Replacements in a nanobody against a HalOD1 domain

A phenylalanine was the only aromatic residue at this site on the HalOD1 output domain-containing protein from Halomicrobium. It lay on a strand, in a hydrophobic patch shared with neighbouring helix and loop residues. All structures and outcomes described here were computed, and none was measured in an experiment.

Target sequence: MTDGHQSVASTVSPPDDPTLEYEREAEEPLVDAVVAAVGDATGTSVTDLQPLYSAVDPDALEALVESGGDVAIAFEYGSRRVVVDGERSVTVY

Starting nanobody: QVQLQESGGGLVQAGGSLRLSCAASGNIDSSVFQGWYRQAPGKEREFVAGILRGLEILADSVKGRFTISRDNAKNTVYLQMNSLKPEDTAVYYCAAYDPEDGESYWGQGTQVTVSS

In silico complex, binder last:
């Protein structure tokens, strides 16, 4: 078995739109996770992104995630479509 | 005061599509939640989809099949329902909630019936 290979060369995925799936840490604020995910997907420093509150209401986003658990929330941020699905998944399209 | 007018309900075969509309009268800005709930016979009313300040919220039971959108010029929220199943049969209610005055507004409901 030669499993220890750590090449991080990007996996060429055939999707026409790059998708980044960001797994939120249990204690990570949702706002921070969304900003980090979009920064990673766009190659933009988080200090150069527009503030999340200028695109969406972050308190409403947090409240919706905490209240339901059985919903997905989609919105536009950083010229990308972002989907928050459950407590841990942030997907950037 | 906000008044809500639903349209678009009806009878459709499984696998089909319907689009519900909820036109709101009065001044509604993006801080007002607008959305859809449904109630099937013998069940409690359940959330389906909503929109608040650019957040599109979908219940897991309908994600991938339903989408929600808003036309600000027409003050209207749409629920596009695709790949309908018999379990989607219900009365669908449009709702709005204004957090500034704590008022909830409801439409009269529109029947959606999905036959197998």
């Amino acid at each position: 078995m030669t499993d220890g290979h750590q090449s991080v060369a990007s996996t060429v995925s055939p999707p026409d739109d790059p998708t980044l799936e960001y797994e939120r840490e249990a204690e990570e604020p949702l706002v921070d996770a969304v900003v980090a995910a979009v920064g990673d997907a766009t190659g933009t420093s988080v200090t150069d992104l527009q503030p999340l509150y200028s695109a969406v209401d972050p308190d409403a986003l947090e409240a919706l995630v905490e209240s339901g658990g059985d919903v997905a929330i989609a919105f536009e941020y950083g010229s990308r479509r972002v989907v928050v699905d459950g407590e841990r998944s942030v997907t950037v399209y | 005061q906000v008044q809500l007018q639903e349209s678009g309900g009806g009878l459709v075969q499984a696998g089909g599509s319907l689009r519900l509309s909820c036109a709101a009268s009065g001044n509604i800005d993006s801080s007002v939640f607008q959305g859809w709930y449904r109630q099937a016979p013998g069940k409690e009313r359940e959330f389906v989809a909503g929109i608040l300040r650019g957040l599109e919220i979908l219940a897991d039971s309908v994600k991938g099949r339903f989408t929600i959108s808003r036309d600000n010029a027409k003050n209207t929220v749409y629920l596009q329902m695709n790949s309908l199943k018999p379990e989607d049969t219900a009365v669908y209610y449009c709702a709005a909630y204004d957090p500034e005055d704590g008022e909830s507004y409801w439409g009269q409901g529109t029947q959606v019936t999905v036959s197998s």

Numbering runs sequentially along each chain and follows no antibody scheme. In the starting model, binder Leu55 and Ile57, both in CDR2, covered the patch, while framework Phe47 leaned on target Val71. The backbones of binder Glu56, Leu58 and Asp60 formed hydrogen bonds with those of target Ala74, Ala72 and Asp70, much as paired strands do. Salt bridges joined binder Glu56 to target Arg81 and binder Lys63 to target Asp85. Each trial was made from, and compared with, the best design so far, called the working design.

Trial 1. The L55W+E56H change hurt predicted binding. Binder Leu55 had nestled against target Val56, Ala60, Leu61, Ile73 and Phe75, and Glu56 had paired with target Arg81. The variant could not be placed reliably. Tryptophan may have been too bulky, and histidine lacked the negative charge for the salt bridge, but their effects were not separated.

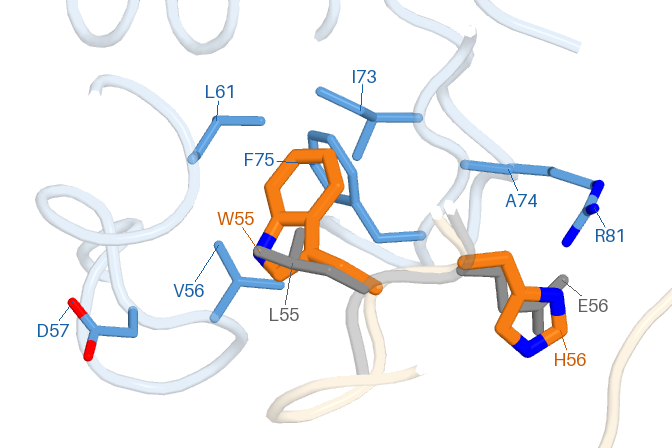
L55W+E56H laid onto the earlier pose, with old side chains gray, new ones orange and target residues, including Phe75 and Arg81, blue. Dashes in these pictures mark polar contacts in a single prediction; the discussion ignores those that don't recur across predictions.

Trial 2. For S31I, the computed verdict was an impaired binder. Binder Ser31, in CDR1, had made no lasting contact with the target, and the variant's position was uncertain. The contacts did not explain the loss, though a branched hydrophobic side chain might have altered the loop.

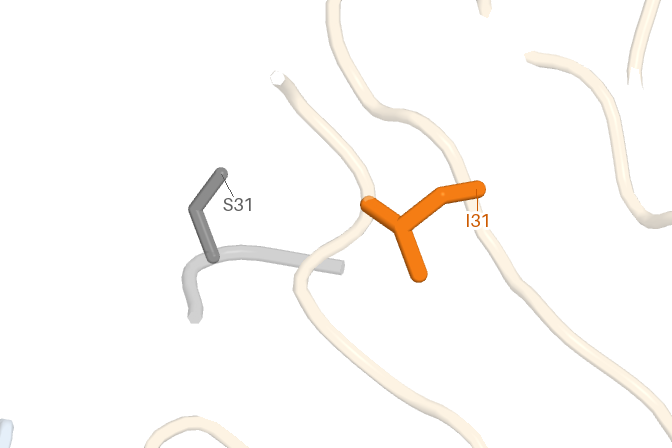
S31I on the earlier pose, with no target residue near enough to draw.

Trial 3. When R53K+L55W was applied, binding was expected to weaken. Binder Arg53 had only grazed target Ala55, Val56 and Asp57, and lysine kept its charge. No dependable pose emerged. Crowding of the patch by tryptophan in place of Leu55 seemed the likelier cause, although L55W was never tried alone.

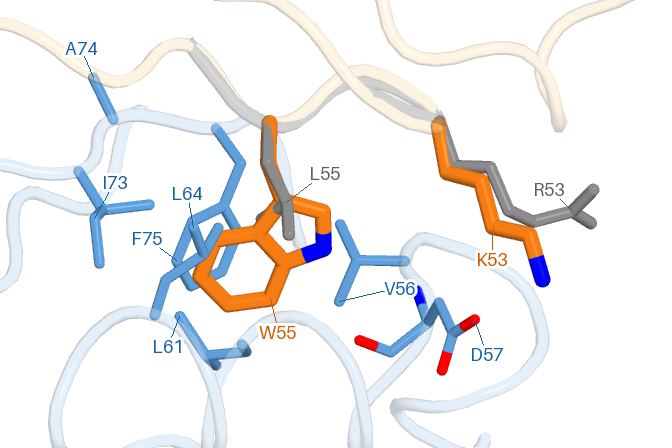
R53K+L55W on the earlier pose, near target Val56, Asp57, Leu61 and Phe75.

Trial 4. I57L+L58E made the nanobody a looser binder in the prediction. Binder Ile57 had rested against target Leu64, Val71 and Ile73, while Leu58 bonded to target Ala72 through its backbone. The new arrangement was unresolved. Leucine's different branching may have fitted poorly, or glutamate, a weaker strand former, may have unsettled the pairing.

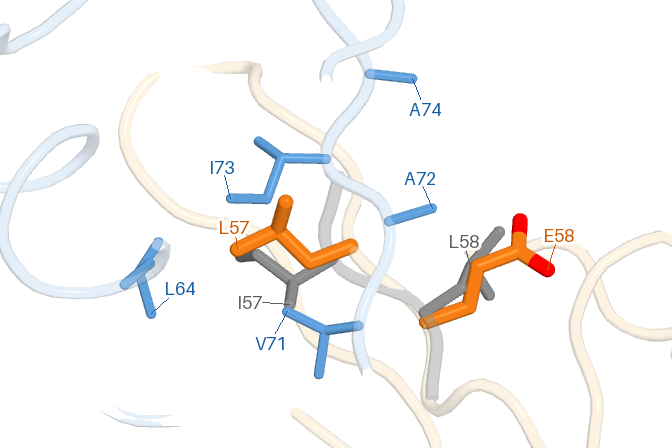
I57L+L58E on the earlier pose, beside target Leu64, Val71, Ala72 and Ile73.

Trial 5. R53E+I57F amounted to a predicted downgrade in binding, with no trustworthy pose. The charge at binder position 53 was reversed near target Asp57, and a rigid ring replaced the isoleucine facing target Leu64, Val71 and Ile73. Repulsion, crowding or both could have been responsible.

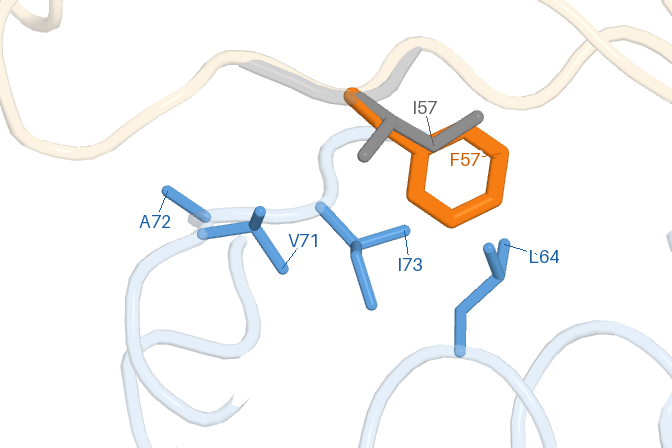
I57F on the earlier pose, facing target Leu64, Val71 and Ile73.

Trial 6. According to the prediction, L58Y+D101T bound better than the working design, and both replacements were carried forward. Binder Tyr58 kept the backbone hydrogen bond to target Ala72, and position 101, in CDR3, had no steady contact before or after. Binder Asp60 stopped packing against target Val71. Tyrosine generally suits strands, but the contacts did not account for the gain or assign it to either replacement.

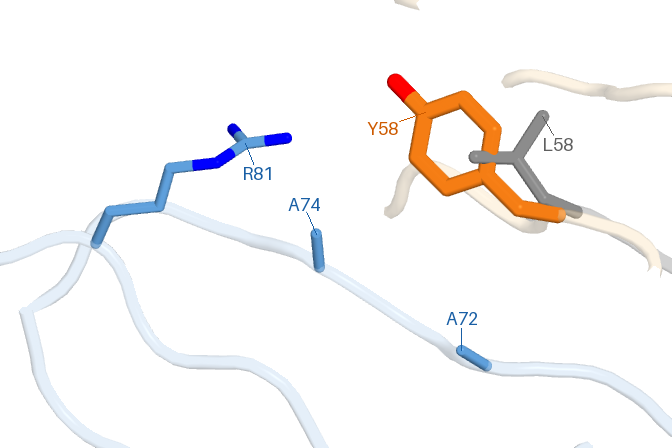
L58Y beside target Ala72, Ala74 and Arg81.

Trial 7. The L55P+Y58V change badly hurt modelled binding and left the pose uncertain. Binder Leu55 had by now added target Leu64 to its partners, and proline would have reached less of the patch while constraining the loop. Valine could in principle have kept Tyr58's backbone bond to target Ala72, so proline was the stronger suspect.

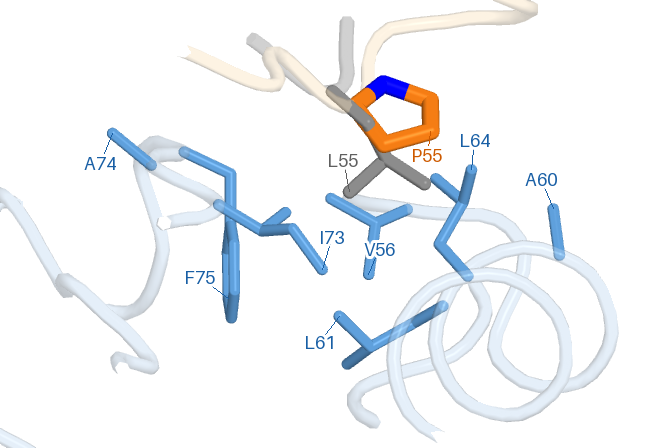
L55P on the earlier pose, among target Val56, Leu61, Leu64 and Phe75.

Trial 8. The computed verdict on E56Y+I57M was a severely impaired binder. Tyrosine could not reproduce binder Glu56's salt bridge to target Arg81, and flexible methionine may have settled against target Leu64, Val71 and Ile73 less readily than isoleucine. Without a reliable pose, both explanations remained inferences.

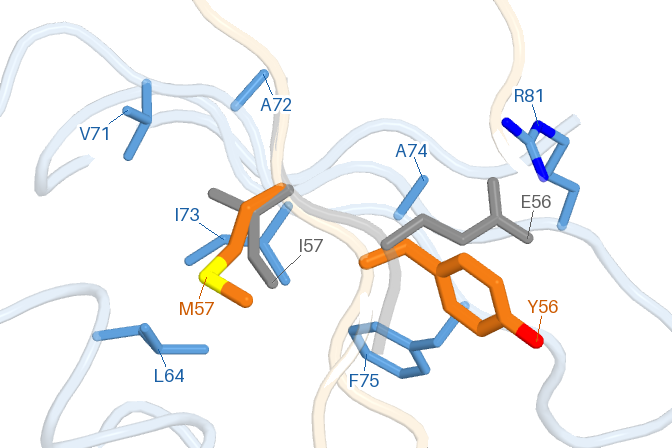
E56Y+I57M on the earlier pose, near target Leu64, Val71, Ala74 and Arg81.

Trial 9. With L55I+Y58F applied, the hold on the target was predicted to weaken. Both replacements were conservative: one moved a methyl branch in the binder residue covering the patch, and the other removed a hydroxyl from the residue paired with target Ala72. Even so, no convincing placement was found, suggesting that similar size and hydrophobicity were not enough.

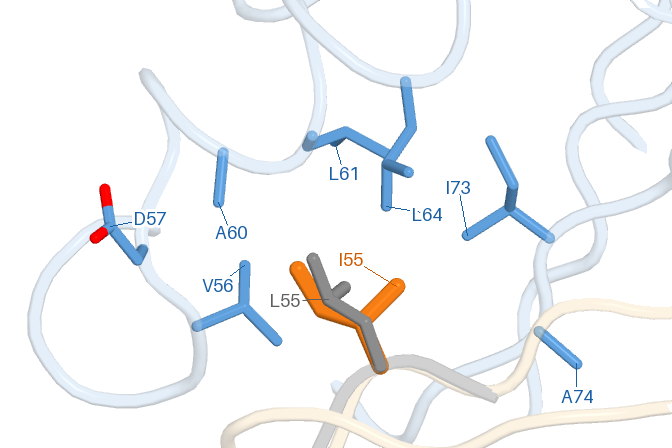
L55I on the earlier pose, among target Val56, Ala60, Leu61 and Ile73.

Trial 10. G54N gave a tighter binder in the model and joined the working design. Binder Gly54 had merely brushed target Ala74 and Phe75, whereas Asn54 formed a hydrogen bond to the backbone of target Ala55. Because this replacement came alone, the gain belonged to it, plausibly through a polar anchor at the edge of the hydrophobic patch.

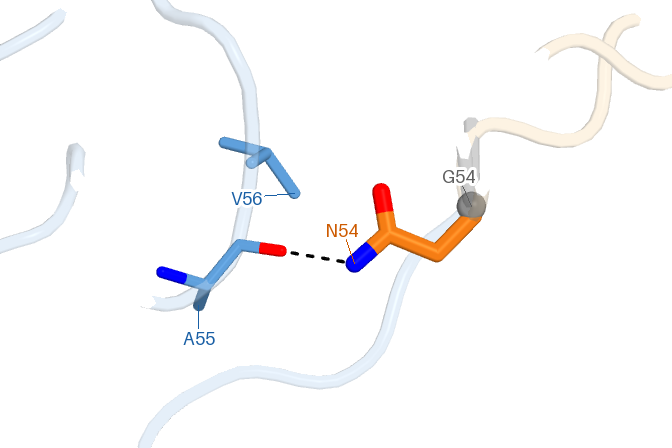
G54N beside target Ala55 and Val56.

Trial 11. S31I+G102E was a large downgrade to predicted binding. Neither binder Ser31 nor Gly102, in CDR3, had touched the target consistently, and the variant could not be positioned with confidence. The result agreed with the earlier loss from S31I alone, but the contacts supplied no reason.

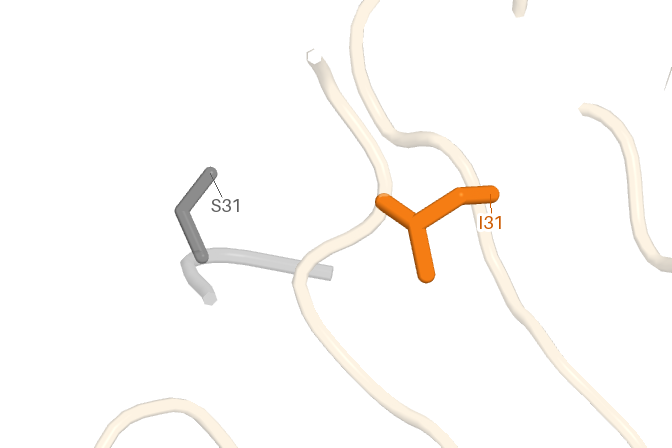
S31I on the earlier pose, with no target residue within drawing range.

Trial 12. The Q34R+R53G variant was predicted to bind better than the working design and took its place. Binder Arg53 no longer touched the target steadily, nor did Gln34 in CDR1, and neither new residue gained a contact. Glycine may have eased the turn beside Asn54, but the contacts left the gain unexplained, and Arg34 could equally have contributed.

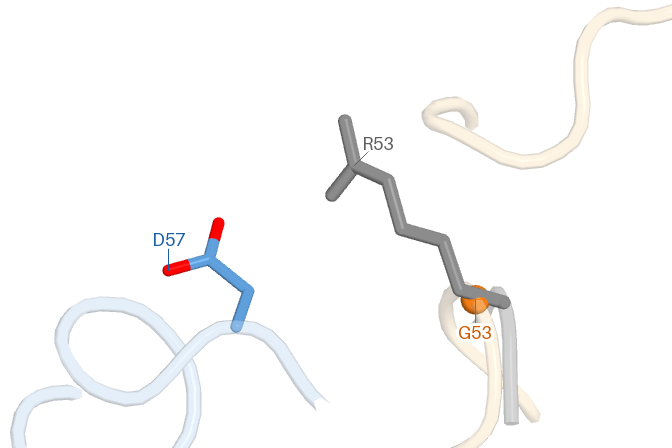
R53G near target Asp57.

Trial 13. The S31I+E103R change greatly hurt predicted binding. Neither binder position engaged the target steadily before or after, so any effect was presumably indirect. Isoleucine at position 31 had now accompanied a loss in three different backgrounds, although the charge reversal in CDR3 may have added to this one.

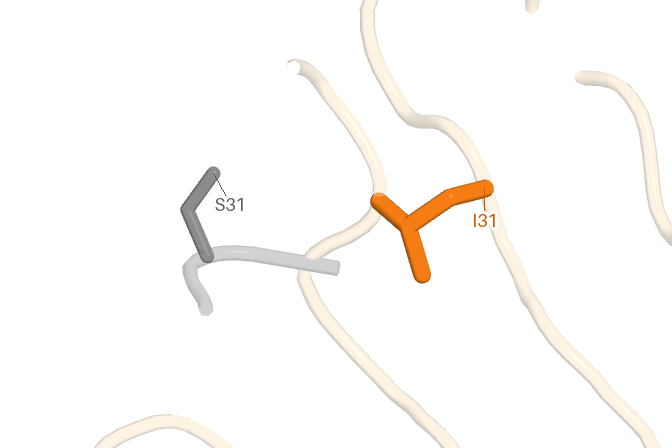
S31I with the old binder laid onto the new pose and no target residue close enough to draw.

Trial 14. For I57W+A59N, the model's verdict was a much poorer binder, with no secure pose. Tryptophan probably overfilled the space that binder Ile57 had occupied against target Leu64, Val71 and Ile73. Binder Ala59 had only skimmed target Asp70 and Val71, but asparagine there might have disturbed the backbone pairing on either side.

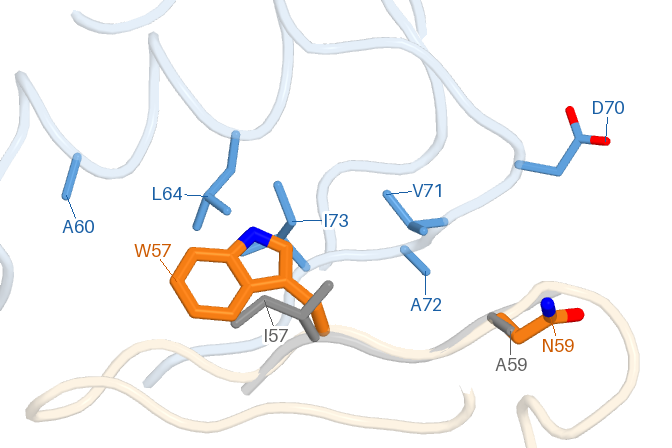
I57W+A59N on the earlier pose, near target Leu64, Asp70, Val71 and Ile73.

Trial 15. When P99E+G102E was applied, binding was expected to strengthen, and both replacements were kept. These binder CDR3 positions lacked stable target contacts in either form, so the contacts gave no explanation. Exchanging proline and glycine for glutamates might have changed the loop's shape or charge balance. G102E had also appeared in trial 11, showing that a member of a losing pair could belong to a winning one.

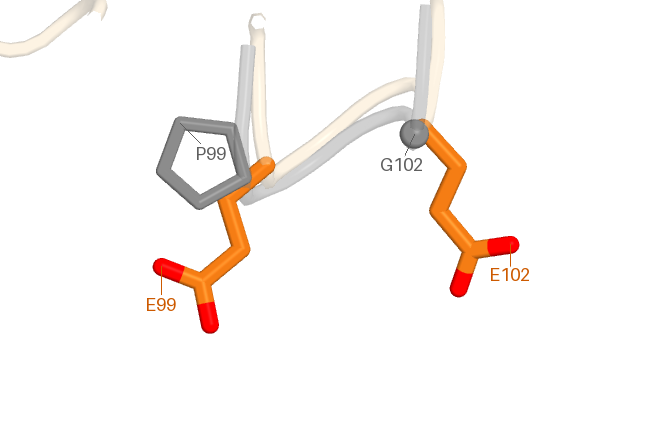
P99E+G102E with the old binder laid onto the new pose and no target residue near enough to show.

Trial 16. L55K+Y58H made a far looser binder in the prediction, and its placement was unreliable. Lysine put a charge where binder Leu55 had met only nonpolar target side chains, and burying it there would probably have been costly. Histidine's share, at the position paired with target Ala72, was unknown.

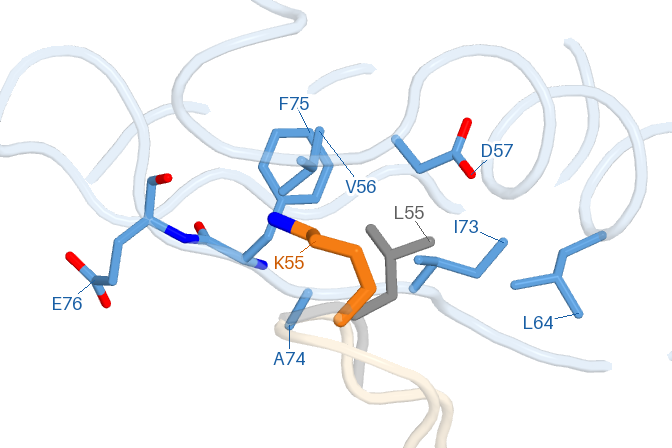
L55K on the earlier pose, near target Val56, Asp57, Leu64 and Phe75.

Trial 17. L55I+I57V counted as a downgrade to computed binding. Binder Ile55 still met target Val56, Ala60, Leu61 and Leu64, but lost leucine's contacts with Ile73 and Phe75. Binder Ile57 had by then touched just target Leu64 and Val71; Val57 kept both and added Ile73, while binder Lys63 gained packing against target Ala72. These additions apparently did not make up for position 55 losing its reach to the strand.

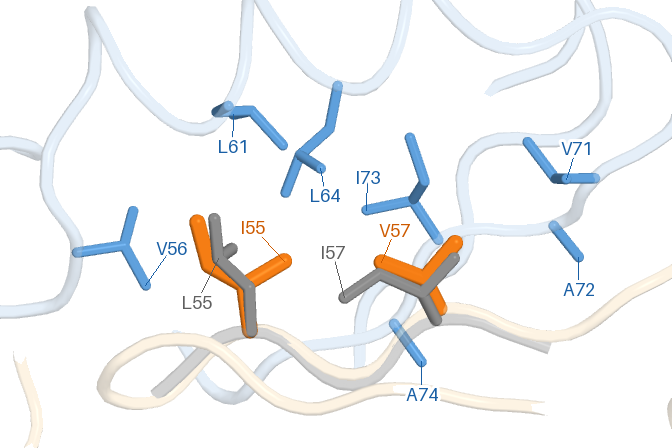
L55I+I57V against target Val56, Leu61, Leu64, Val71 and Ile73.

Trial 18. According to the prediction, L55F bound worse than the working design. Binder Phe55 touched the same target residues as leucine had, but neighbouring Glu56 lost its packing against target Ala74. The larger ring may have nudged the paired strands out of their closest fit. Having the same partners did not guarantee equally good packing.

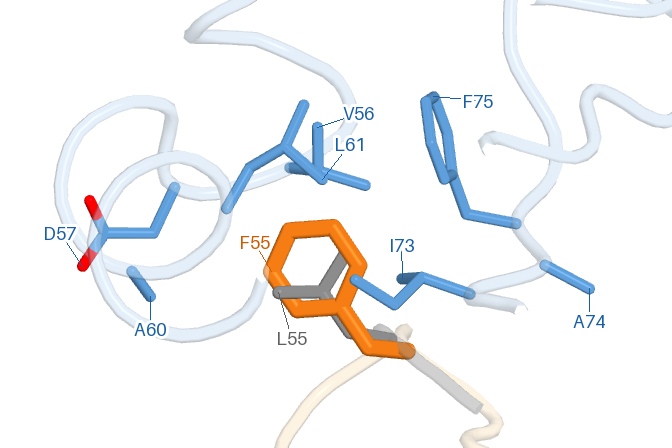
L55F among target Val56, Leu61, Ile73, Ala74 and Phe75.

Trial 19. The L52S+N54G change sharply reduced predicted binding. Binder Ser52 lost leucine's glancing contact with target Ala60. Binder Gly54 gave up the hydrogen bond to target Ala55 and only brushed Val56, Ala74 and Phe75. This fitted the benefit of asparagine in trial 10, though serine may have deepened the loss.

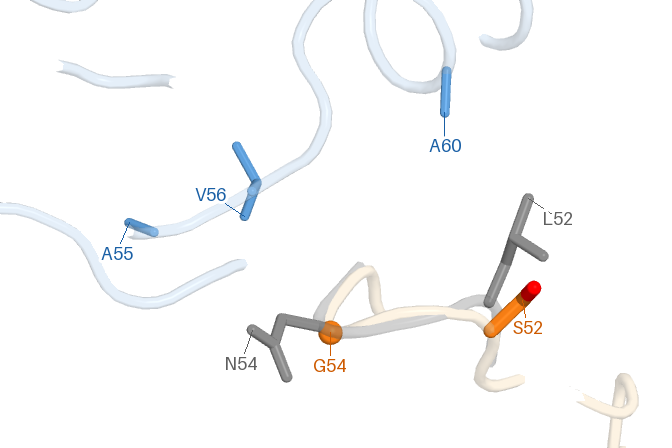
L52S+N54G near target Ala55, Val56 and Ala60.

The best design overall came from trial 15. It carried Q34R+R53G+G54N+L58Y+P99E+D101T+G102E and was predicted to bind far better than the starting nanobody, with a confidently modelled interface.

Final nanobody: QVQLQESGGGLVQAGGSLRLSCAASGNIDSSVFRGWYRQAPGKEREFVAGILGNLEIYADSVKGRFTISRDNAKNTVYLQMNSLKPEDTAVYYCAAYDEETEESYWGQGTQVTVSS

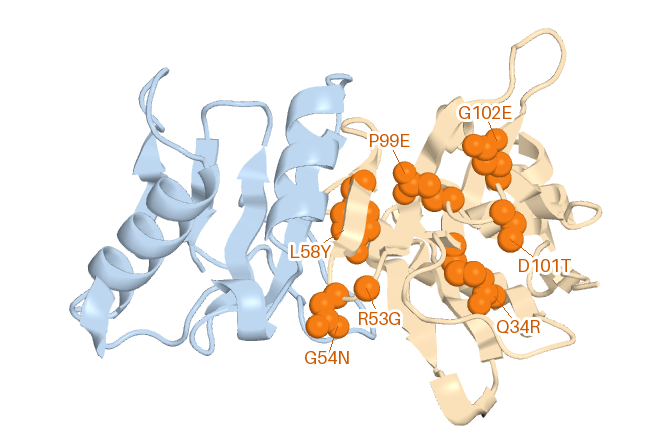
The whole final complex, with the target pale blue, the binder pale orange and side chains that differ from the start as orange spheres.

Against this target, the predictions favored a binder that paired its backbone with target Asp70, Ala72 and Ala74 and set medium-sized aliphatic side chains on the adjoining patch. Binder position 55 did best as leucine, which spanned from the helix to target Ile73 and Phe75. Phenylalanine alone was worse, as was every pair that put tryptophan, isoleucine, proline or lysine there. Position 57 did best as isoleucine against target Leu64 and Val71, though its alternatives were tried only in pairs.

Around that core, the predictions favored binder Asn54 for its hydrogen bond to target Ala55 and an acidic residue at position 56 opposite target Arg81. Binder Tyr58 preserved the backbone pairing, and framework Phe47, Asp60 and Lys63 made supporting contacts that were never varied. Gains also came from paired replacements without steady target contacts, for reasons that remained unclear. The changes to avoid, by these predictions, were added bulk or altered branching at binder positions 55 and 57, a charge or proline at 55, loss of the polar partners at 54 and 56, and isoleucine at 31.